Q: The target is a DUF5678 domain-containing protein from Cyanophyceae: MSMSEISVEELAGILEKDNQWLADHYDDLIQKYPGKTVAIENGEVVAVGNDYGDVYRPFLKEKRLVMPLVVEVPHPDDRHDGVLLSFR

The starting antibody Fv, numbered sequentially along each chain, is: VH: EVQLVESGGGLVQPGGSLRLSCAASGFQFSYFDMHWVRQAPGKGLEWVASIELVLGRTSYADSVKGRFTISADTSKNTAYLQMNSLRAEDTAVYYCAREHPYGRGILPDDDDYDGIYWGQGTLVTVSS VL: DIQMTQSPSSLSASVGDRVTITCRASQSIFSKLAWYQQKPGKAPKLLIYSASFLQSGVPSRFSGSRSGTDFTLTISSLQPEDFATYYCQQYRVYPYTFGQGTKVEIK

A: Every structure and outcome here reflects a computed view of the interface, not a laboratory measurement.

Q: Does Y to Q at heavy-chain position 102 weaken binding?

A: No, it is predicted to strengthen it. In this CDR-H3 position, tyrosine only grazes target Y56, while glutamine lies lightly against target L15, N19 and R88. Heavy-chain G103 loses its backbone hydrogen bond to target Y56. A smaller, polar amide may suit the new neighbours, though such faint contacts explain little. The substitution is kept.

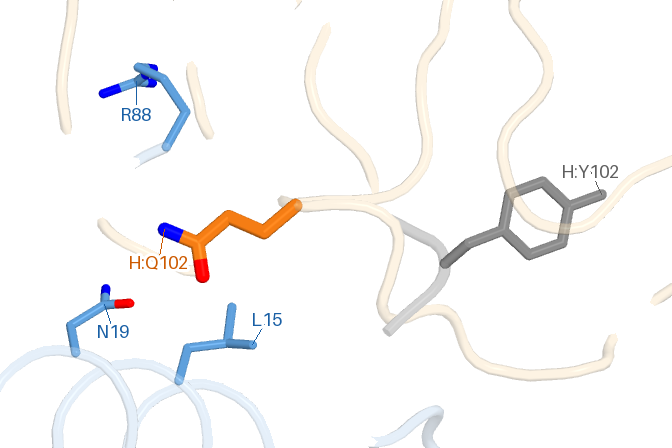
Y to Q at heavy-chain position 102, with the old side chain gray, the new one orange, and target L15, N19 and R88 blue. Dashes in these pictures mark polar contacts in a single prediction; only those that persist from model to model count as bonds in the text.

Q: Take G to P at heavy-chain position 105, D to L at heavy-chain 114 and F to L at light-chain 30. Do they tighten or loosen the modelled complex?

A: They tighten it. In CDR-H3, glycine 105 only brushes target L65 and V66, whereas proline rests against target Y52 and Y56, with a backbone hydrogen bond to Y56. Heavy-chain L114 also settles against that tyrosine, which aspartate hardly reaches. In CDR-L1, L30 keeps the contact with target E72 and adds P74, although heavy-chain R104 leaves target L15. Nonpolar surface against the tyrosine rings plausibly helps, but the credit cannot be divided. All three substitutions carry forward.

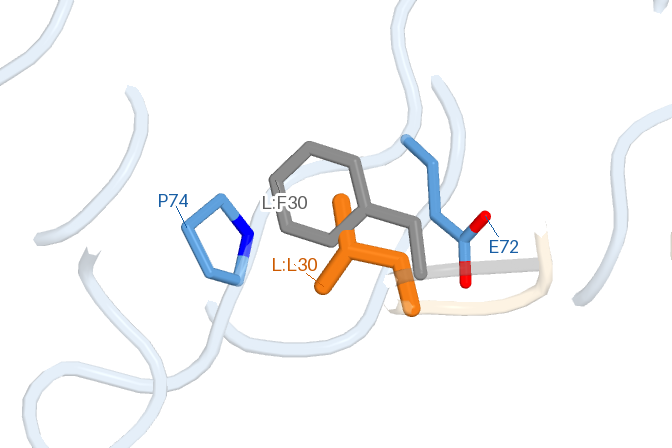
F to L at light-chain position 30, with target E72 and P74.

Q: True or false: with S to T at light-chain position 28, the mutant binds less well than the best design so far.

A: False; it is predicted to bind about as well. Both small hydroxyl side chains touch target D78, and the extra methyl group seems to add nothing. Serine stays.

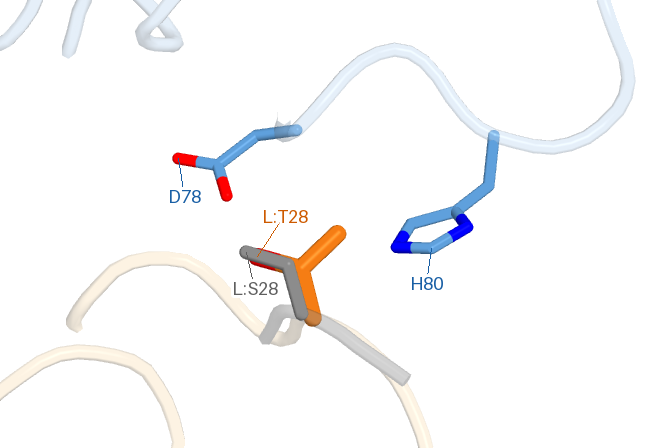
S to T at light-chain position 28, with target D78 and H80.

Q: In the heavy chain, P to A at position 101, Q to Y at 102 and L to P at 107: good or bad for binding?

A: Bad; predicted binding drops. Alanine gives up proline's contact with target L15. Tyrosine trades glutamine's hydrogen bond to target N19 for contact with target Y52 and L69. Proline at 107 loses leucine's light touch on target I6, L11 and L65. The pose shifts, and heavy-chain P105 loses its hydrogen bond to target Y56. Moving prolines may reshape CDR-H3, but no single cause is isolated. None is kept.

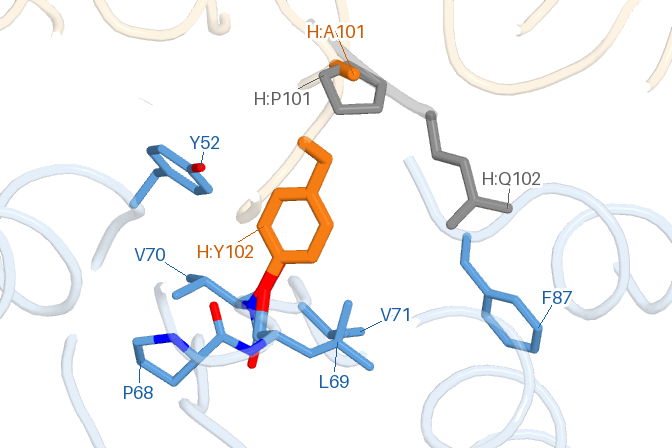
Q to Y at heavy-chain position 102 and P to A at 101, with target Y52, L69 and nearby residues.

Q: Is R to K at heavy-chain position 104 expected to enhance or reduce affinity?

A: It is expected to reduce it sharply. Arginine lies against target L69, while lysine meets target L15 instead. Other CDR-H3 contacts go too: heavy-chain P101 leaves target L15, P108 leaves target M67, and P105 loses its hydrogen bond to target Y56. Since the charge is unchanged, arginine's reach or flat guanidinium group probably helps seat the loop. Arginine stays.

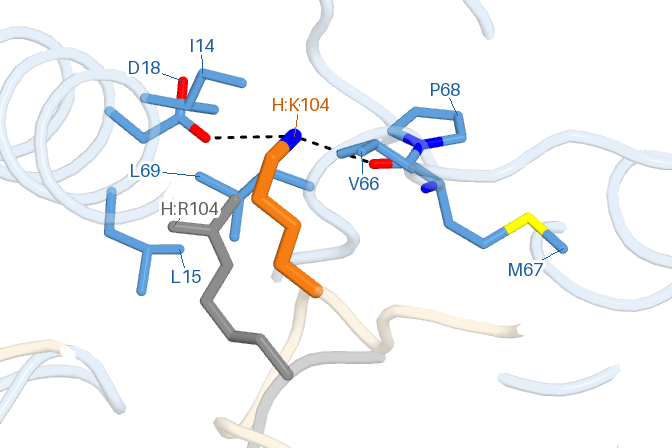
R to K at heavy-chain position 104, with target residues including L15, D18, M67 and L69.

Q: Should S to D at light-chain position 28 be considered a gain-of-binding mutant?

A: No, it shows a large predicted loss of binding. Serine touches target D78, but aspartate finds no lasting partner, perhaps because the carboxylates repel. That would fit the tolerance for neutral threonine. The pose shifts, and although heavy-chain R104 gains a hydrogen bond to the target M67 backbone, CDR-H3 loses those to target N19 and Y56. Serine stays.

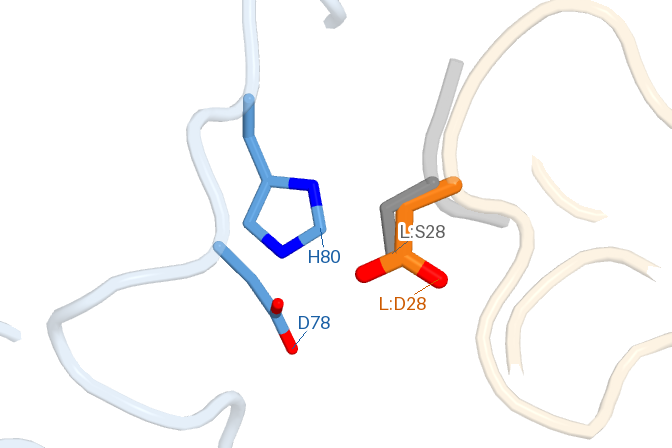
S to D at light-chain position 28, with target D78 and H80.

Q: Does combining Y to N at heavy-chain position 31, S to F at light-chain 31 and Y to P at light-chain 94 weaken binding?

A: Yes, severely in the prediction, which cannot place this mutant reliably. Beforehand, heavy-chain Y31 in CDR-H1 covers target I6, S7, V8 and L11 and hydrogen-bonds to the I6 backbone. Light-chain S31 hydrogen-bonds to target E72, and light-chain Y94 to target R88. Each substitution removes a hydroxyl group, but their separate costs are unknown. All are dropped.

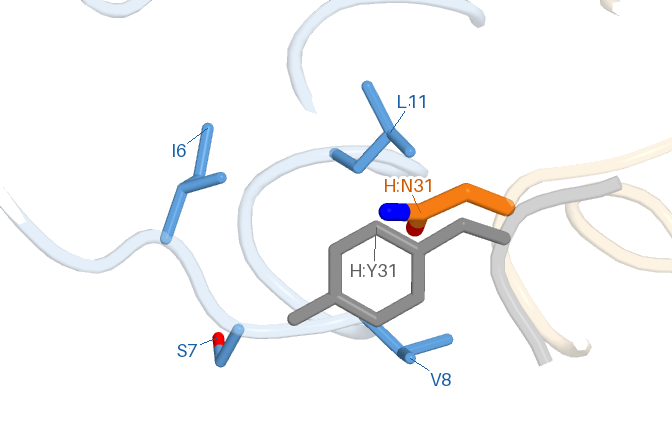
Y to N at heavy-chain position 31, overlaid on the earlier pose with target I6, S7, V8 and L11.

Q: Do Q to F at heavy-chain position 102 and K to Q at light-chain 32 tighten or loosen the modelled complex?

A: They loosen it. Phenylalanine touches target L15 and R88 but cannot make glutamine's hydrogen bond to target N19. Light-chain Q32 loses lysine's contact with target R88, and heavy-chain E99 loses its salt bridge to that arginine. This fits a preference for an amide at heavy-chain 102, though either substitution could be responsible. Neither is kept.

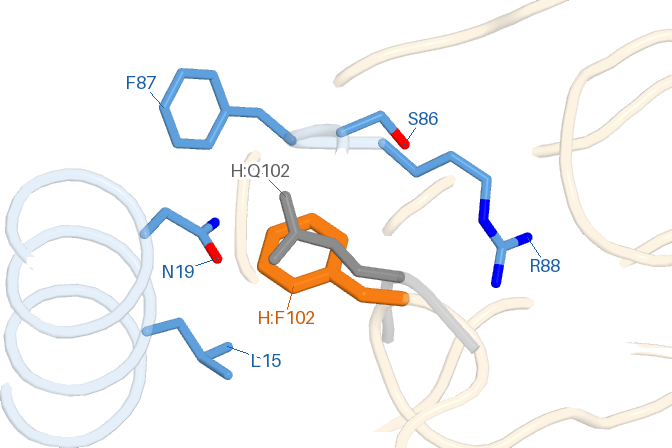
Q to F at heavy-chain position 102, with target residues including L15, N19 and R88.

Q: True or false: with D to N at heavy-chain position 112, S to T at light-chain 28 and L to R at light-chain 30, binding falls below the best design so far.

A: True, predicted binding is far weaker. Light-chain R30 still touches target E72 but exchanges leucine's contact with target P74 for a salt bridge to D81. Light-chain T28 leaves target D78, and heavy-chain N112 loses a faint contact with target L60. The pose shifts, with CDR-H3 losing hydrogen bonds to target N19 and Y56. Threonine alone is neutral, which points toward the other substitutions or the combination. The mutant is set aside.

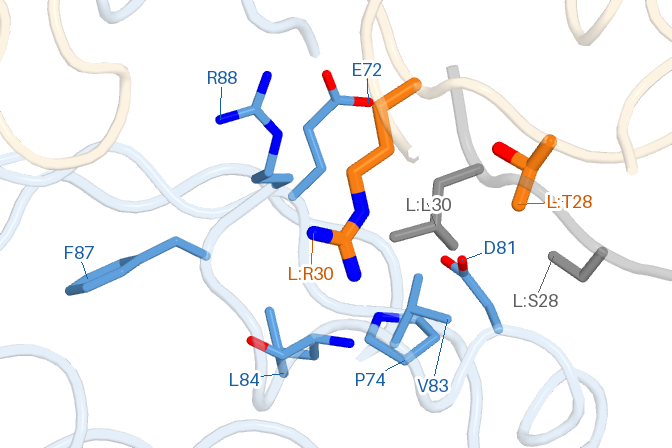
L to R at light-chain position 30 and S to T at 28, with target residues including E72, P74 and D81.

Q: D to N at heavy-chain position 109: good or bad for binding?

A: Neither; predicted binding holds about steady. Neither side chain keeps contact with the target, so this CDR-H3 charge seems unimportant. Aspartate stays.

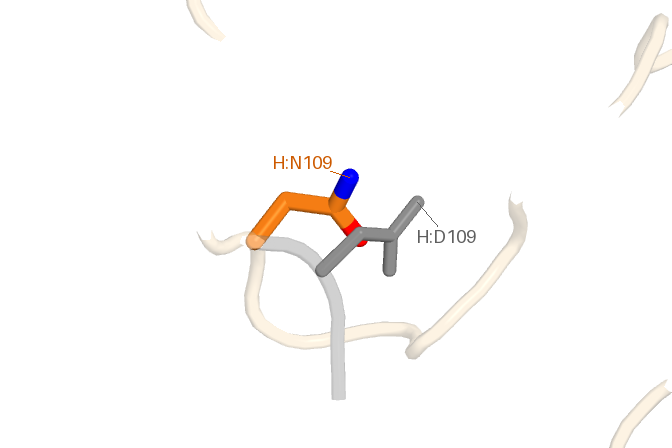
D to N at heavy-chain position 109, with no target residue close enough to show.

Q: Are L to Y at heavy-chain position 55 and P to I at heavy-chain 105 expected to enhance or reduce affinity?

A: They are expected to reduce it greatly. In CDR-H2, tyrosine meets target A12, L15 and E16 just as leucine does. Isoleucine, however, abandons proline's contacts with target Y52 and Y56 for target L11, and the pose shifts. Losing proline's backbone constraint may matter, though tyrosine's bulk could too. Both are dropped.

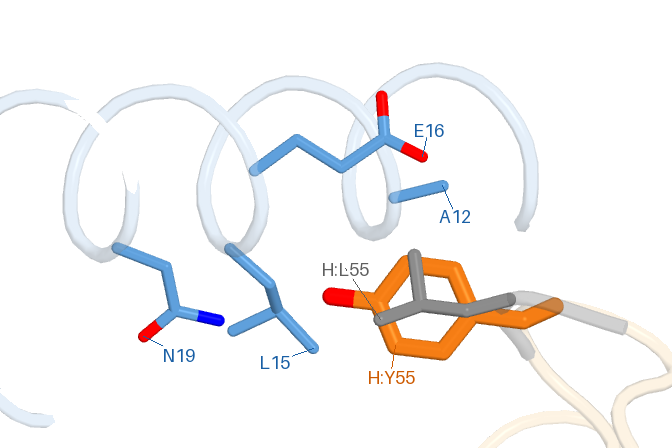
L to Y at heavy-chain position 55, with target A12, L15, E16 and N19.

Q: Does a mutant with D to N at heavy-chain position 33, L to G at heavy-chain 55 and S to A at light-chain 28 gain binding?

A: No, computed binding falls steeply. Neutral asparagine loses aspartate's salt bridge to target R88, and the bridge from heavy-chain E99 also goes. Glycine has no side chain to replace leucine against target A12, L15 and E16. Light-chain A28 still touches target D78 and adds a backbone hydrogen bond to H80, apparently too little to compensate. None carries forward.

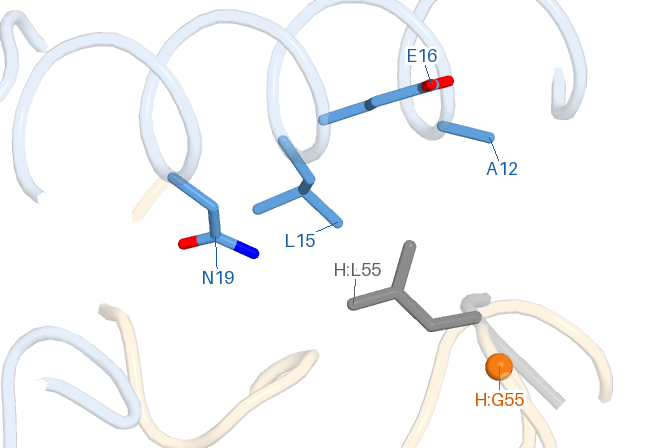
L to G at heavy-chain position 55, with target A12, L15, E16 and N19.

Q: Do I to R at heavy-chain position 106 and V to I at light-chain 93 weaken binding?

A: Yes, by a wide predicted margin. Heavy-chain I106 nestles against target L11 and V66 and pairs its backbone with that of target M67. Arginine merely skims target Y56, L60 and M67, probably because its charge suits that hydrophobic patch poorly. In CDR-L3, I93 contacts target V83 more fully than valine does and reaches target H80, yet the pair still loses. Neither is kept.

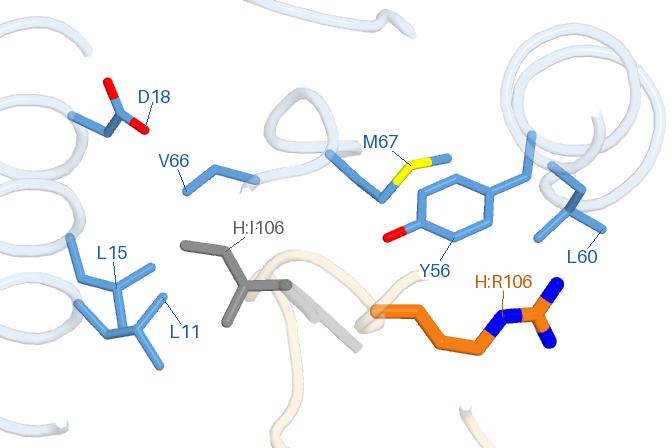
I to R at heavy-chain position 106, with target residues including L11, Y56, V66 and M67.

Q: Do R to D at heavy-chain position 104 and Y to E at light-chain 96 tighten or loosen the modelled complex?

A: They loosen it drastically, leaving no trustworthy arrangement to inspect. The mutant gives up the arginine that touches target L69 and the tyrosine that hydrogen-bonds to target R88. Since even lysine fares poorly at heavy-chain 104, a short acid is a likely liability, though glutamate's share is unknown. Both are dropped.

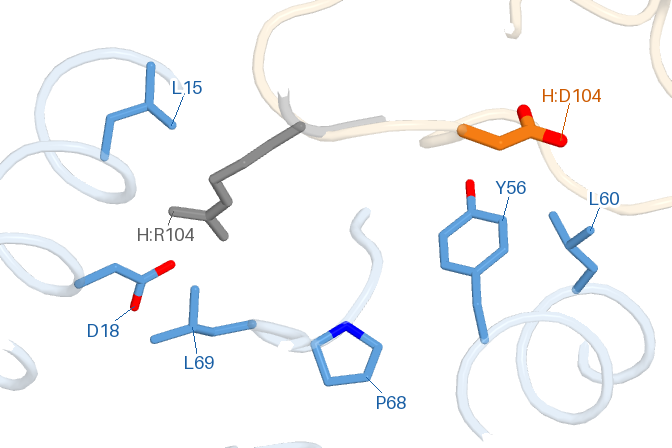
R to D at heavy-chain position 104, overlaid on the earlier pose with target residues including L15, D18 and L69.

Q: True or false: with L to W at light-chain position 30 and Y to W at light-chain 96, the mutant binds less well than the best design so far.

A: False; it is predicted to bind better. Light-chain W30 keeps target E72 and trades P74 for V71 and L84, hydrophobic partners that plausibly suit its broad ring. Light-chain W96 only brushes target R88, losing tyrosine's hydrogen bond, and heavy-chain D33 loses its salt bridge there. Meanwhile, heavy-chain Y31 leaves target L11 and engages M3. Neither tryptophan is isolated, and both are kept.

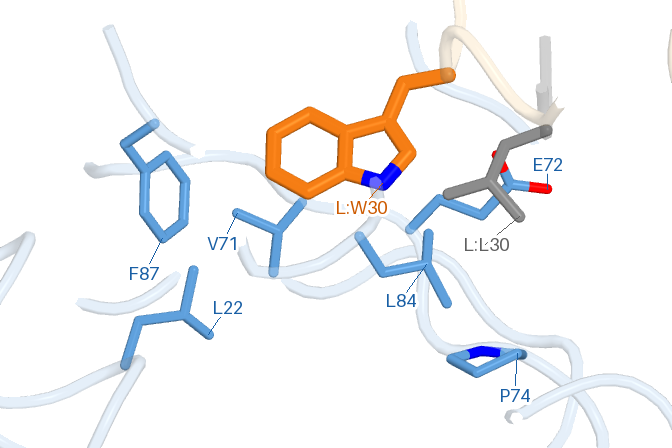
L to W at light-chain position 30, with target residues including V71, E72, P74 and L84.

Q: Which design is best overall?

A: The one carrying heavy-chain Q102, P105 and L114 with light-chain W30 and W96. Its interface is confidently modelled, and its predicted binding is far better than at the start: VH: EVQLVESGGGLVQPGGSLRLSCAASGFQFSYFDMHWVRQAPGKGLEWVASIELVLGRTSYADSVKGRFTISADTSKNTAYLQMNSLRAEDTAVYYCAREHPQGRPILPDDDDYLGIYWGQGTLVTVSS VL: DIQMTQSPSSLSASVGDRVTITCRASQSIWSKLAWYQQKPGKAPKLLIYSASFLQSGVPSRFSGSRSGTDFTLTISSLQPEDFATYYCQQYRVYPWTFGQGTKVEIK

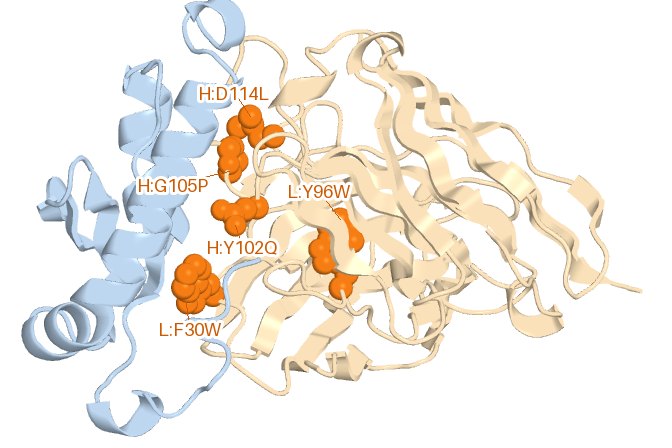
The final complex, with the target pale blue, the binder pale orange and side chains that differ from the start as orange spheres.

Q: What does this target want from a binder?

A: The predictions favor aromatic and aliphatic cover for target M3, V8, L11, A12, L15 and V66, supplied by heavy-chain Y31, V54, L55 and I106. The clearest CDR-H3 preferences are glutamine at 102, hydrogen-bonding to target N19, and arginine at 104, which ends up against target L15 and L69 with a salt bridge to D18. Heavy-chain P105 and L114 and the light-chain tryptophans are supported only in combinations.

Light-chain aromatics cover further surface, W30 at target V71 and L84 and F53 at target Y52 and Y56. Charges pair up as well: heavy-chain E99 with target R88, and light-chain R66 with target E72.

The predictions argue against lysine at heavy-chain 104 and aspartate at light-chain 28. With less certainty, they disfavor aromatics at heavy-chain 102, arginine at heavy-chain 106 or light-chain 30, shrinking heavy-chain Y31 or L55, and replacing heavy-chain P101 or P105.